The target is the quinol monooxygenase YgiN from Actinomycetes: MTDGPSSEVLRVVATIPITAEGVAAAGAALAALAAASERDEEGCVGYEVFESTSAPGTFVTIEAWRSVDDMNAHMSTPHVAEAFGVLGPLLAGELGLHTLKPLA

The starting binder is a nanobody (VHH): EVQLVESGGGLVQPGGSLRLSCAASGRLFGFLSLAWYRQAPGKGRELVAGINIGLGTGYADSVKGRFTISRDNAKNTLYLQMNSLRPEDTAVYYCAASRKYSPDLLKRPESEFDYWGQGTLVTVSS

Co-folded model of the target and the binder:
Amino acid sequence: MTDGPSSEVLRVVATIPITAEGVAAAGAALAALAAASERDEEGCVGYEVFESTSAPGTFVTIEAWRSVDDMNAHMSTPHVAEAFGVLGPLLAGELGLHTLKPLA
Amino acid sequence: EVQLVESGGGLVQPGGSLRLSCAASGRLFGFLSLAWYRQAPGKGRELVAGINIGLGTGYADSVKGRFTISRDNAKNTLYLQMNSLRPEDTAVYYCAASRKYSPDLLKRPESEFDYWGQGTLVTVSS
């Protein structure tokens, strides 16, 4: 593959376990977060949200950021704060956050 | 690996103010859950305030209304603004960090925090 910004692009996966009662609200909050991130942040290369089919109620984000600095800036945005305000009370377990190093 | 260094401690009179800083080394500061702990002479270490990655905050009852925790992800720095200081606030103050998220900032066990600073001394005395 080519020289590229892949060594600069930060890839992130989050796993977000949600209570059965909170699934609709969490889904809406995460959809809004993804939309705001892609709309308002130049550093957002991609922001996709999923619900796991193998672990219902666990949401997964697959994200790409232009740089570590852009991802750090993302964590201070109002749309992240708003999303966490909704998601926090609805968590059914530990939130996982993984930054990724490409292996191939 | 995260390295944490506190600063801003010192001697202050009752009613005074101090601002503590905690500089973090390493990348991805924005993913960290952060807290301030303190240890007074002859006592165990206690949670003072916590702040999560979504900027939610929590405070021990003894400091509510007087202390404000904040973070600046661009500068990799955690802060504690301490106002209306009292002699019982005298302690070594530690910043602590965890890669785990918990929405209940006040119920975090000390063992949840994997990274600790060496502490900064705050003395409140006339």

The site on the target combines helix residues, including Asn72, Met75, Ser76, Ala81, Phe84, Gly88 and Pro89, with strand residues such as Val12, Leu97 and Thr99 and a loop carrying Leu91, Glu94 and Leu95. Much of it is hydrophobic. Numbering runs sequentially along each chain and follows no antibody scheme.

Every structure and outcome here reflects how a prediction model sees the interface, and none comes from a laboratory measurement. Each variant makes one edit to the current lead, the best binder so far, and is compared with it. The starting nanobody is the first lead.

Problem: What happens with Phe29Lys, in the binder's CDR1?

Solution: Computed binding goes down. Phe29 only grazes the target's Asn72, yet with lysine the model cannot place the binder reliably. So little contact hardly explains the loss, and the ring may instead help hold CDR1 in shape. Phe29 stays.

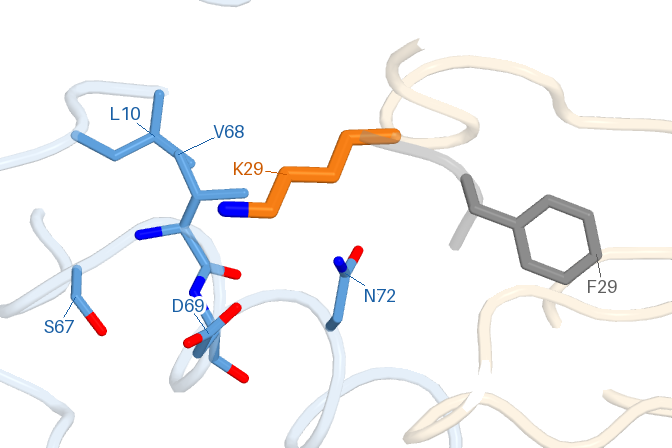
Phe29Lys is laid onto the earlier design's pose, with the old side chain gray, the new one orange and target residues, including Val68 and Asn72, blue. Only one of the repeated predictions is pictured each time, with dashes for its possible hydrogen bonds; a bond that most other predictions lack is treated as absent in the text.

Problem: How does the binder fare with Ile53Tyr, in CDR2?

Solution: This edit is expected to enhance affinity. Isoleucine rests against the target's Met75 and Phe84, and tyrosine keeps both while reaching Leu97. The longer, aromatic side chain probably fills this hydrophobic patch more fully. Elsewhere, the binder's Leu55 gains contact with target Ala81, while its Lys100 loses contact with target Glu94. This variant becomes the current lead.

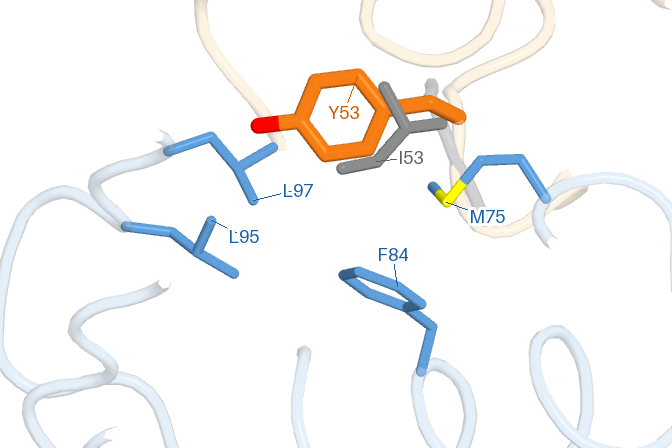
Ile53Tyr is shown with target residues Met75, Phe84, Leu95 and Leu97.

Problem: Arg108Leu replaces a charged CDR3 side chain with a hydrophobic one. What follows?

Solution: Computed binding goes down sharply. Arg108 has no consistent contact with the target, so contacts do not explain why the variant lacks a convincing bound arrangement. One possibility is that arginine supports the conformation of CDR3 from within the nanobody. The edit is dropped.

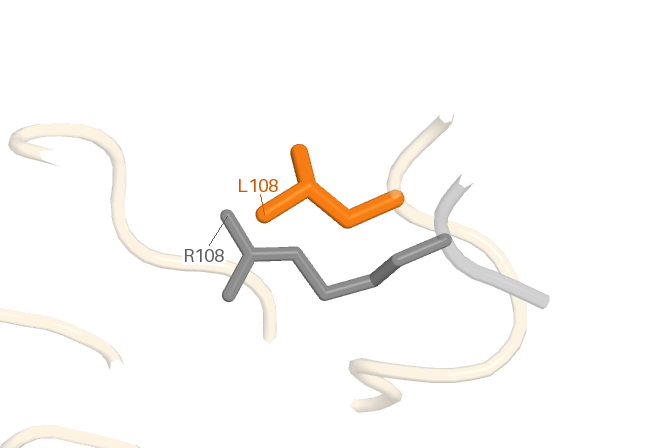
Arg108Leu is shown with no target residue near enough to be drawn.

Problem: What is the effect of Phe31Ser, which puts a small polar residue in CDR1?

Solution: It is expected to reduce affinity. Phe31 nestles among the target's Val12, Met71, Met75, Leu97 and Thr99, spanning helix and strand, whereas serine merely brushes Leu97. The binder's Tyr53 also loses target Leu97, and its Leu55 loses target Ala81. Serine presumably leaves a largely nonpolar hollow unfilled, with effects that spread to CDR2. The current lead keeps Phe31.

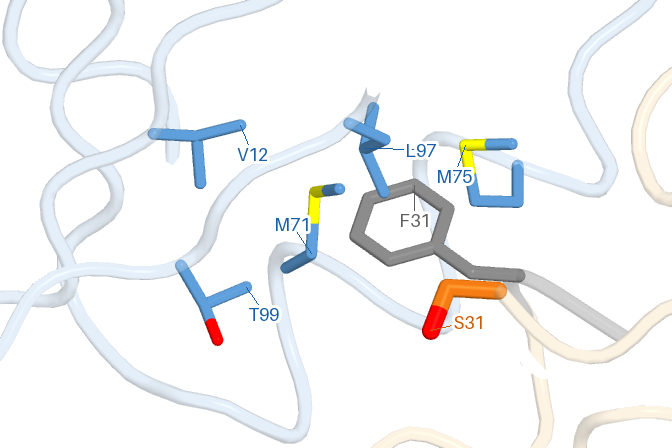
Phe31Ser appears among target residues Val12, Met71, Met75, Leu97 and Thr99.

Problem: Tyr101Phe removes a hydroxyl group from CDR3. How does the variant compare?

Solution: A large reduction in affinity is expected. Tyr101 lies against the target's Phe84 and Leu91, and although phenylalanine offers the same ring, the model finds no dependable way to dock the variant. The hydroxyl seems to matter, but it has no evident hydrogen bond to the target, so the contacts leave its role open. Tyr101 is retained.

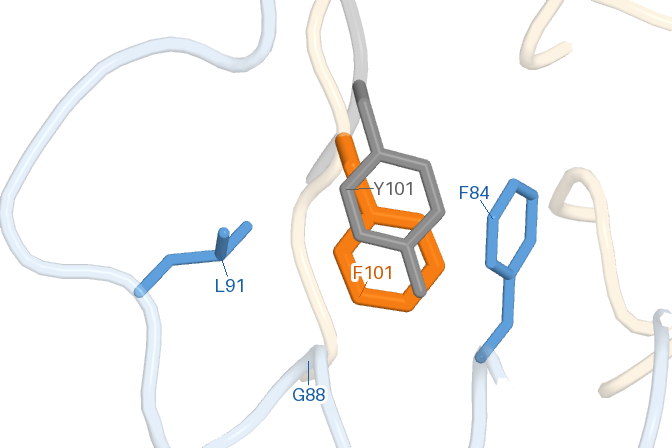
Tyr101Phe is drawn beside target residues Phe84, Gly88 and Leu91.

Problem: What does Pro103His, also in CDR3, do?

Solution: Computed binding goes up substantially. Proline touches the target's Gly88, while histidine covers both Gly88 and Pro89. The binder's Lys100 also regains contact with target Glu94 and forms a salt bridge to it. A flat imidazole ring may suit the shallow surface that glycine and proline offer, and releasing the binder's backbone from proline may help CDR3 position its lysine. The variant, carrying Tyr53 and His103, is now the current lead.

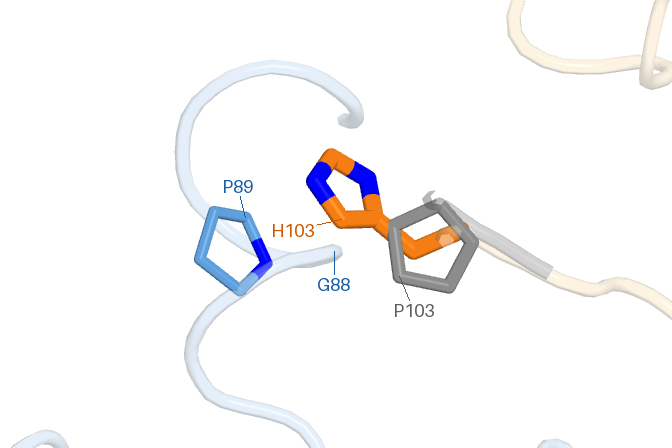
Pro103His is shown with target residues Gly88 and Pro89.

Problem: Lys100Tyr exchanges a positive charge in CDR3 for an aromatic ring. What is the result?

Solution: The edit is expected to reduce affinity greatly. Lysine lies along the target's Glu94 and pairs with its negative charge, whereas neutral tyrosine hardly reaches it. The binder also loses the contact from Leu55 to target Ser76 and the hydrogen bond from framework Asn73 to the backbone of target Asn72. The salt bridge may therefore steady the wider interface. Lys100 stays.

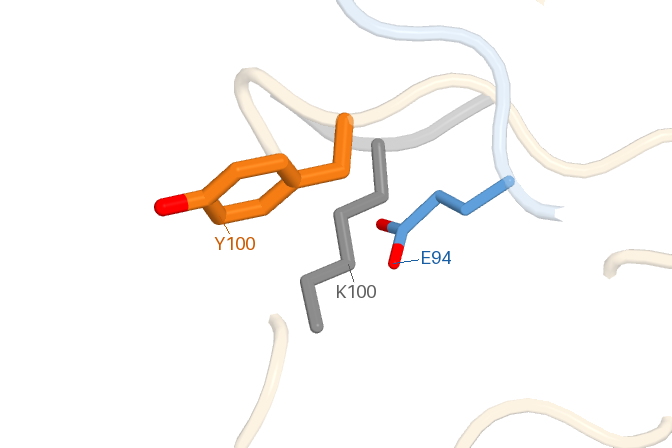
Lys100Tyr appears next to the target's Glu94.

Problem: How does Phe31Lys, in CDR1, affect the design?

Solution: Computed binding goes down steeply. Phenylalanine sits in the hollow lined by the target's Val12, Met71, Met75, Leu97 and Thr99, and with lysine no trustworthy complex emerges. Burying a charge among mostly nonpolar groups is probably costly. Together with the serine variant, this suggests that the position needs both bulk and hydrophobicity. The current lead is unchanged.

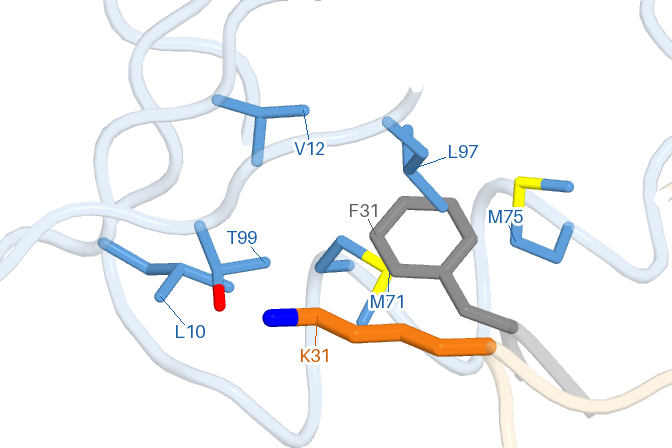
Phe31Lys is laid onto the earlier design's pose, among target residues including Val12, Met71, Met75 and Leu97.

Problem: Tyr101His places a different ring in CDR3. Which way does the prediction move?

Solution: Computed binding goes far down. Tyrosine's packing against the target's Phe84 and Leu91 gives way to an uncertain placement of the binder. Histidine is smaller and more polar, and may cover these hydrophobic residues poorly. Since phenylalanine also falls short, an aromatic ring alone appears insufficient. The edit is set aside.

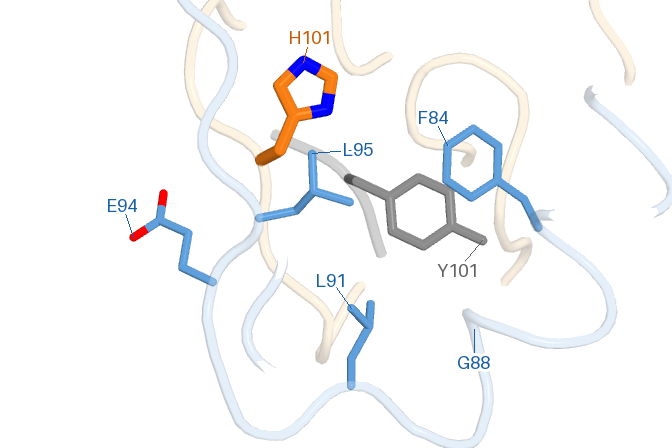
Tyr101His is shown with target residues including Phe84, Leu91 and Leu95.

Problem: What comes of Gly54Asn, in CDR2?

Solution: This variant is expected to have much reduced affinity. Gly54 makes only glancing contact with the target's Ala81 and Phe84, and with asparagine the model cannot settle on a binding geometry. There may be too little room for a side chain, or the loop may need backbone angles that glycine adopts most easily. Gly54 remains.

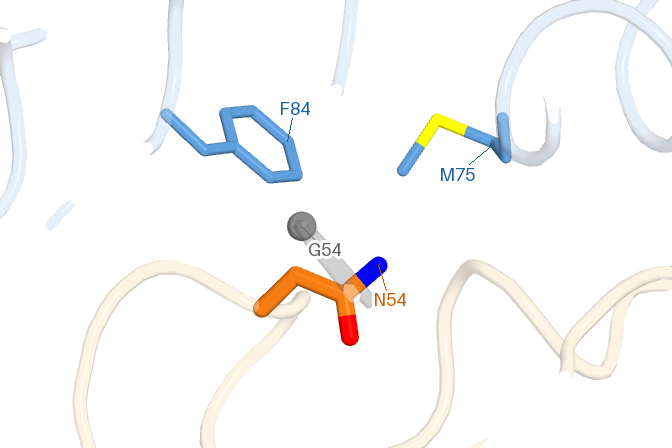
Gly54Asn is drawn near target residues Met75 and Phe84.

Problem: Leu55Val shortens a hydrophobic side chain in CDR2. What happens?

Solution: Computed binding goes down by a wide margin. Leucine spans the target's Ser76 and Ala81, while valine retains only Ala81. Both side chains are nonpolar, so the likely cause is valine's shorter reach or its branching close to the backbone. The current lead keeps Leu55.

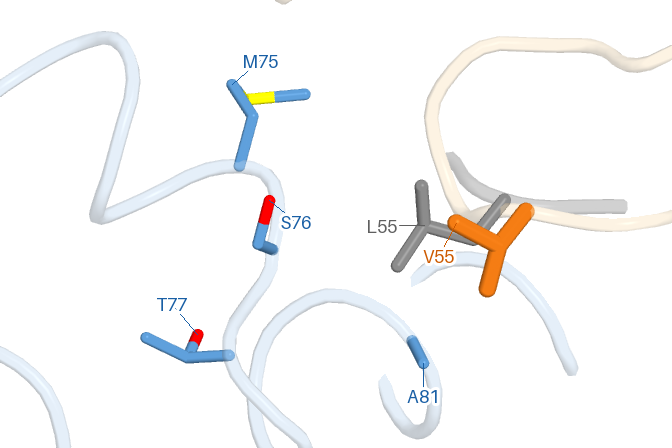
Leu55Val appears with target residues Met75, Ser76, Thr77 and Ala81.

Problem: How does the design respond to Tyr101Glu, which brings an acid into CDR3?

Solution: The edit is expected to reduce affinity severely. Tyrosine leans on the target's Phe84 and Leu91, but the glutamate variant has no well-defined bound position. A carboxylate is a poor partner for such nonpolar residues. Across phenylalanine, histidine and glutamate, the simplest reading is that this position favors tyrosine's ring and hydroxyl together, and Tyr101 stays.

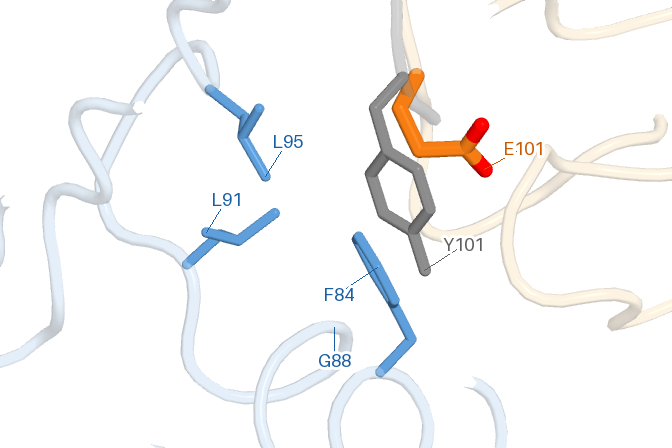
Tyr101Glu is laid onto the earlier design's pose, beside target residues Phe84, Gly88, Leu91 and Leu95.

Problem: Leu28Arg gives CDR1 a long, charged side chain. How does it fare?

Solution: Computed binding goes down markedly. Leucine contacts the target's Thr99, and arginine keeps that contact while adding a hydrogen bond to it, so the contacts alone do not account for the outcome. Perhaps the new bond cannot repay the cost of drawing a charge out of water near the target's Leu10 and Val68. Leu28 is kept.

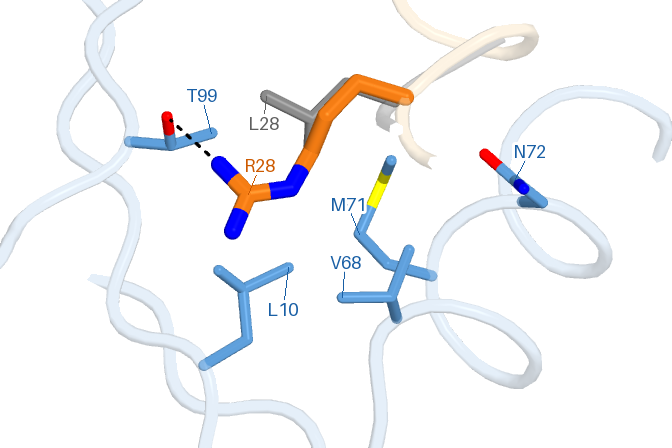
Leu28Arg is shown with target residues including Leu10, Val68 and Thr99.

Problem: What does His103Ile do in CDR3?

Solution: It is expected to reduce affinity strongly. Histidine lies over the target's Gly88 and Pro89, whereas isoleucine leaves the model unsure where the binder sits. A branched aliphatic group may fit this surface less well than a flat, polar ring, or may bend the loop differently. His103 stays in the current lead.

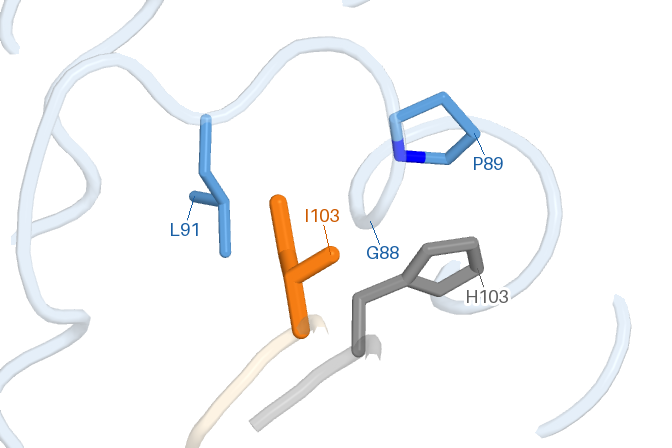
His103Ile is drawn with target residues Gly88, Pro89 and Leu91.

Problem: Gly54Ala adds a methyl group to CDR2. What is the outcome?

Solution: Computed binding goes down a long way. Glycine only skims the target's Ala81 and Phe84. Alanine presses against Phe84, but the binder's neighboring Tyr53 loses its own contact with that ring. The methyl seems to displace a more valuable interaction, which agrees with the asparagine variant in suggesting that space here is tight. The edit is not kept.

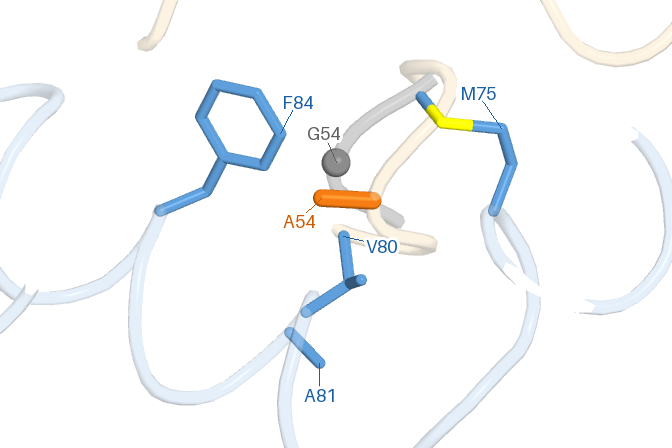
Gly54Ala appears beside target residues Met75, Val80, Ala81 and Phe84.

Problem: How does Tyr53Trp, with its larger ring system in CDR2, compare?

Solution: Greatly reduced affinity is expected. In the current lead, tyrosine contacts the target's Met75 and Phe84, and tryptophan extends this to Leu95 and Leu97. The binder's Phe29 also gains a backbone hydrogen bond to target Asn72. However, the binder's Phe31 loses target Val12 and Thr99, and its Lys100 loses the salt bridge to target Glu94. The bulky indole probably shifts the binder at the expense of these anchors. Tyr53 remains.

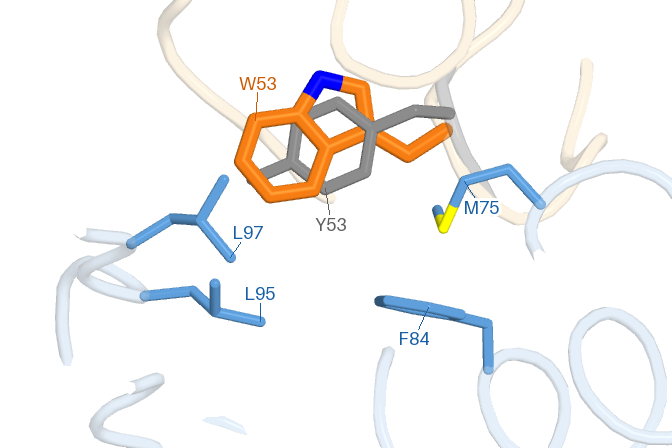
Tyr53Trp is shown among target residues Met75, Phe84, Leu95 and Leu97.

Problem: Lys100Asn puts a short, neutral amide in CDR3. What follows?

Solution: Computed binding goes down heavily. Lysine's packing and salt bridge with the target's Glu94 dwindle to a faint touch. As with tyrosine here, the binder's Leu55 parts from target Ser76, and its Asn73 loses the hydrogen bond to the backbone of target Asn72. The same pattern from such different neutral residues points to a need for a positive charge with enough reach. Lys100 is retained.

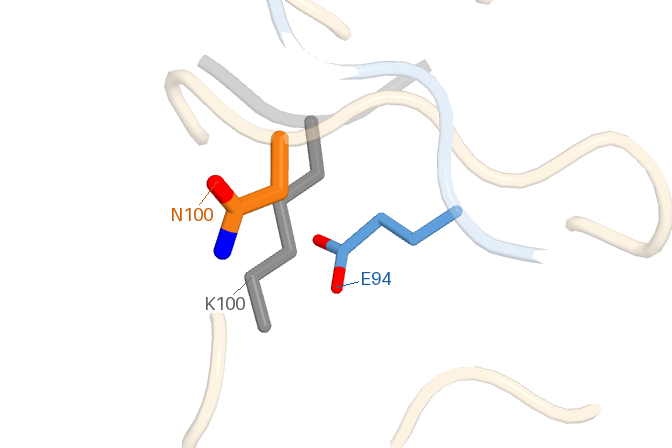
Lys100Asn is drawn beside the target's Glu94.

Problem: What happens when His103Gly removes a side chain from CDR3?

Solution: This edit is expected to reduce affinity by a large amount. Without histidine's ring against the target's Gly88 and Pro89, the model yields no reliable complex. Glycine offers little to pack with and probably loosens the loop. The result suggests that histidine's advantage over proline involves its own side chain as well as any added backbone freedom. His103 stays.

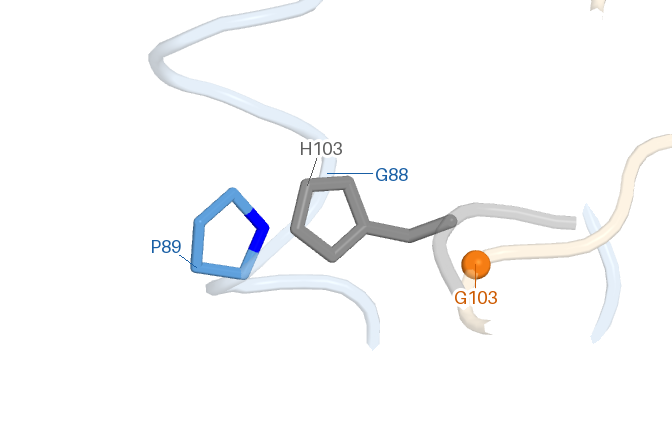
His103Gly appears with target residues Gly88 and Pro89.

The best design overall carries Ile53Tyr and Pro103His. Its computed binding is far above that of the start, although the predicted interface is only moderately confident.

Its sequence is: EVQLVESGGGLVQPGGSLRLSCAASGRLFGFLSLAWYRQAPGKGRELVAGINYGLGTGYADSVKGRFTISRDNAKNTLYLQMNSLRPEDTAVYYCAASRKYSHDLLKRPESEFDYWGQGTLVTVSS

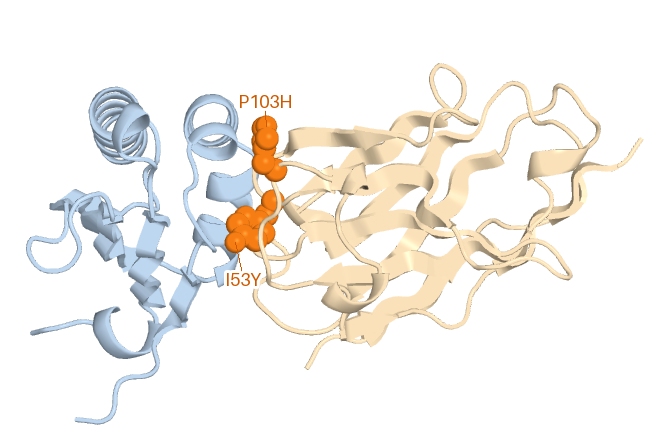
The whole final complex is shown with the target pale blue, the binder pale orange and the side chains that differ from the start as orange spheres.

For this target, the predictions favor a binder that covers the hydrophobic surface with well-sized aromatic side chains. Phe31 fills the hollow around target Val12, Met71, Met75, Leu97 and Thr99. Tyr53 meets target Met75 and Phe84, and Tyr101, hydroxyl included, is preferred against target Phe84 and Leu91. Around these, the predictions favor His103 over target Gly88 and Pro89, the long, positive Lys100 opposite target Glu94, Leu55 across target Ser76 and Ala81, and Leu28 beside target Thr99. The binder's Gly30 backbone and Asn73 add modelled hydrogen bonds to target Asn72, and Asn73 also bonds to target Ser76, though no variant tests either position.

The predictions disfavor charge at binder positions 28, 31 and 101, smaller side chains at 31 and 55, tryptophan at 53, neutral residues at 100, isoleucine or glycine at 103, and even a small side chain in place of Gly54. They also favor keeping the binder's Phe29 and Arg108, which may support its loops despite having little contact with the target. An added contact does not by itself raise computed binding, and the favored design is the one in which all three CDRs sit well on the target together.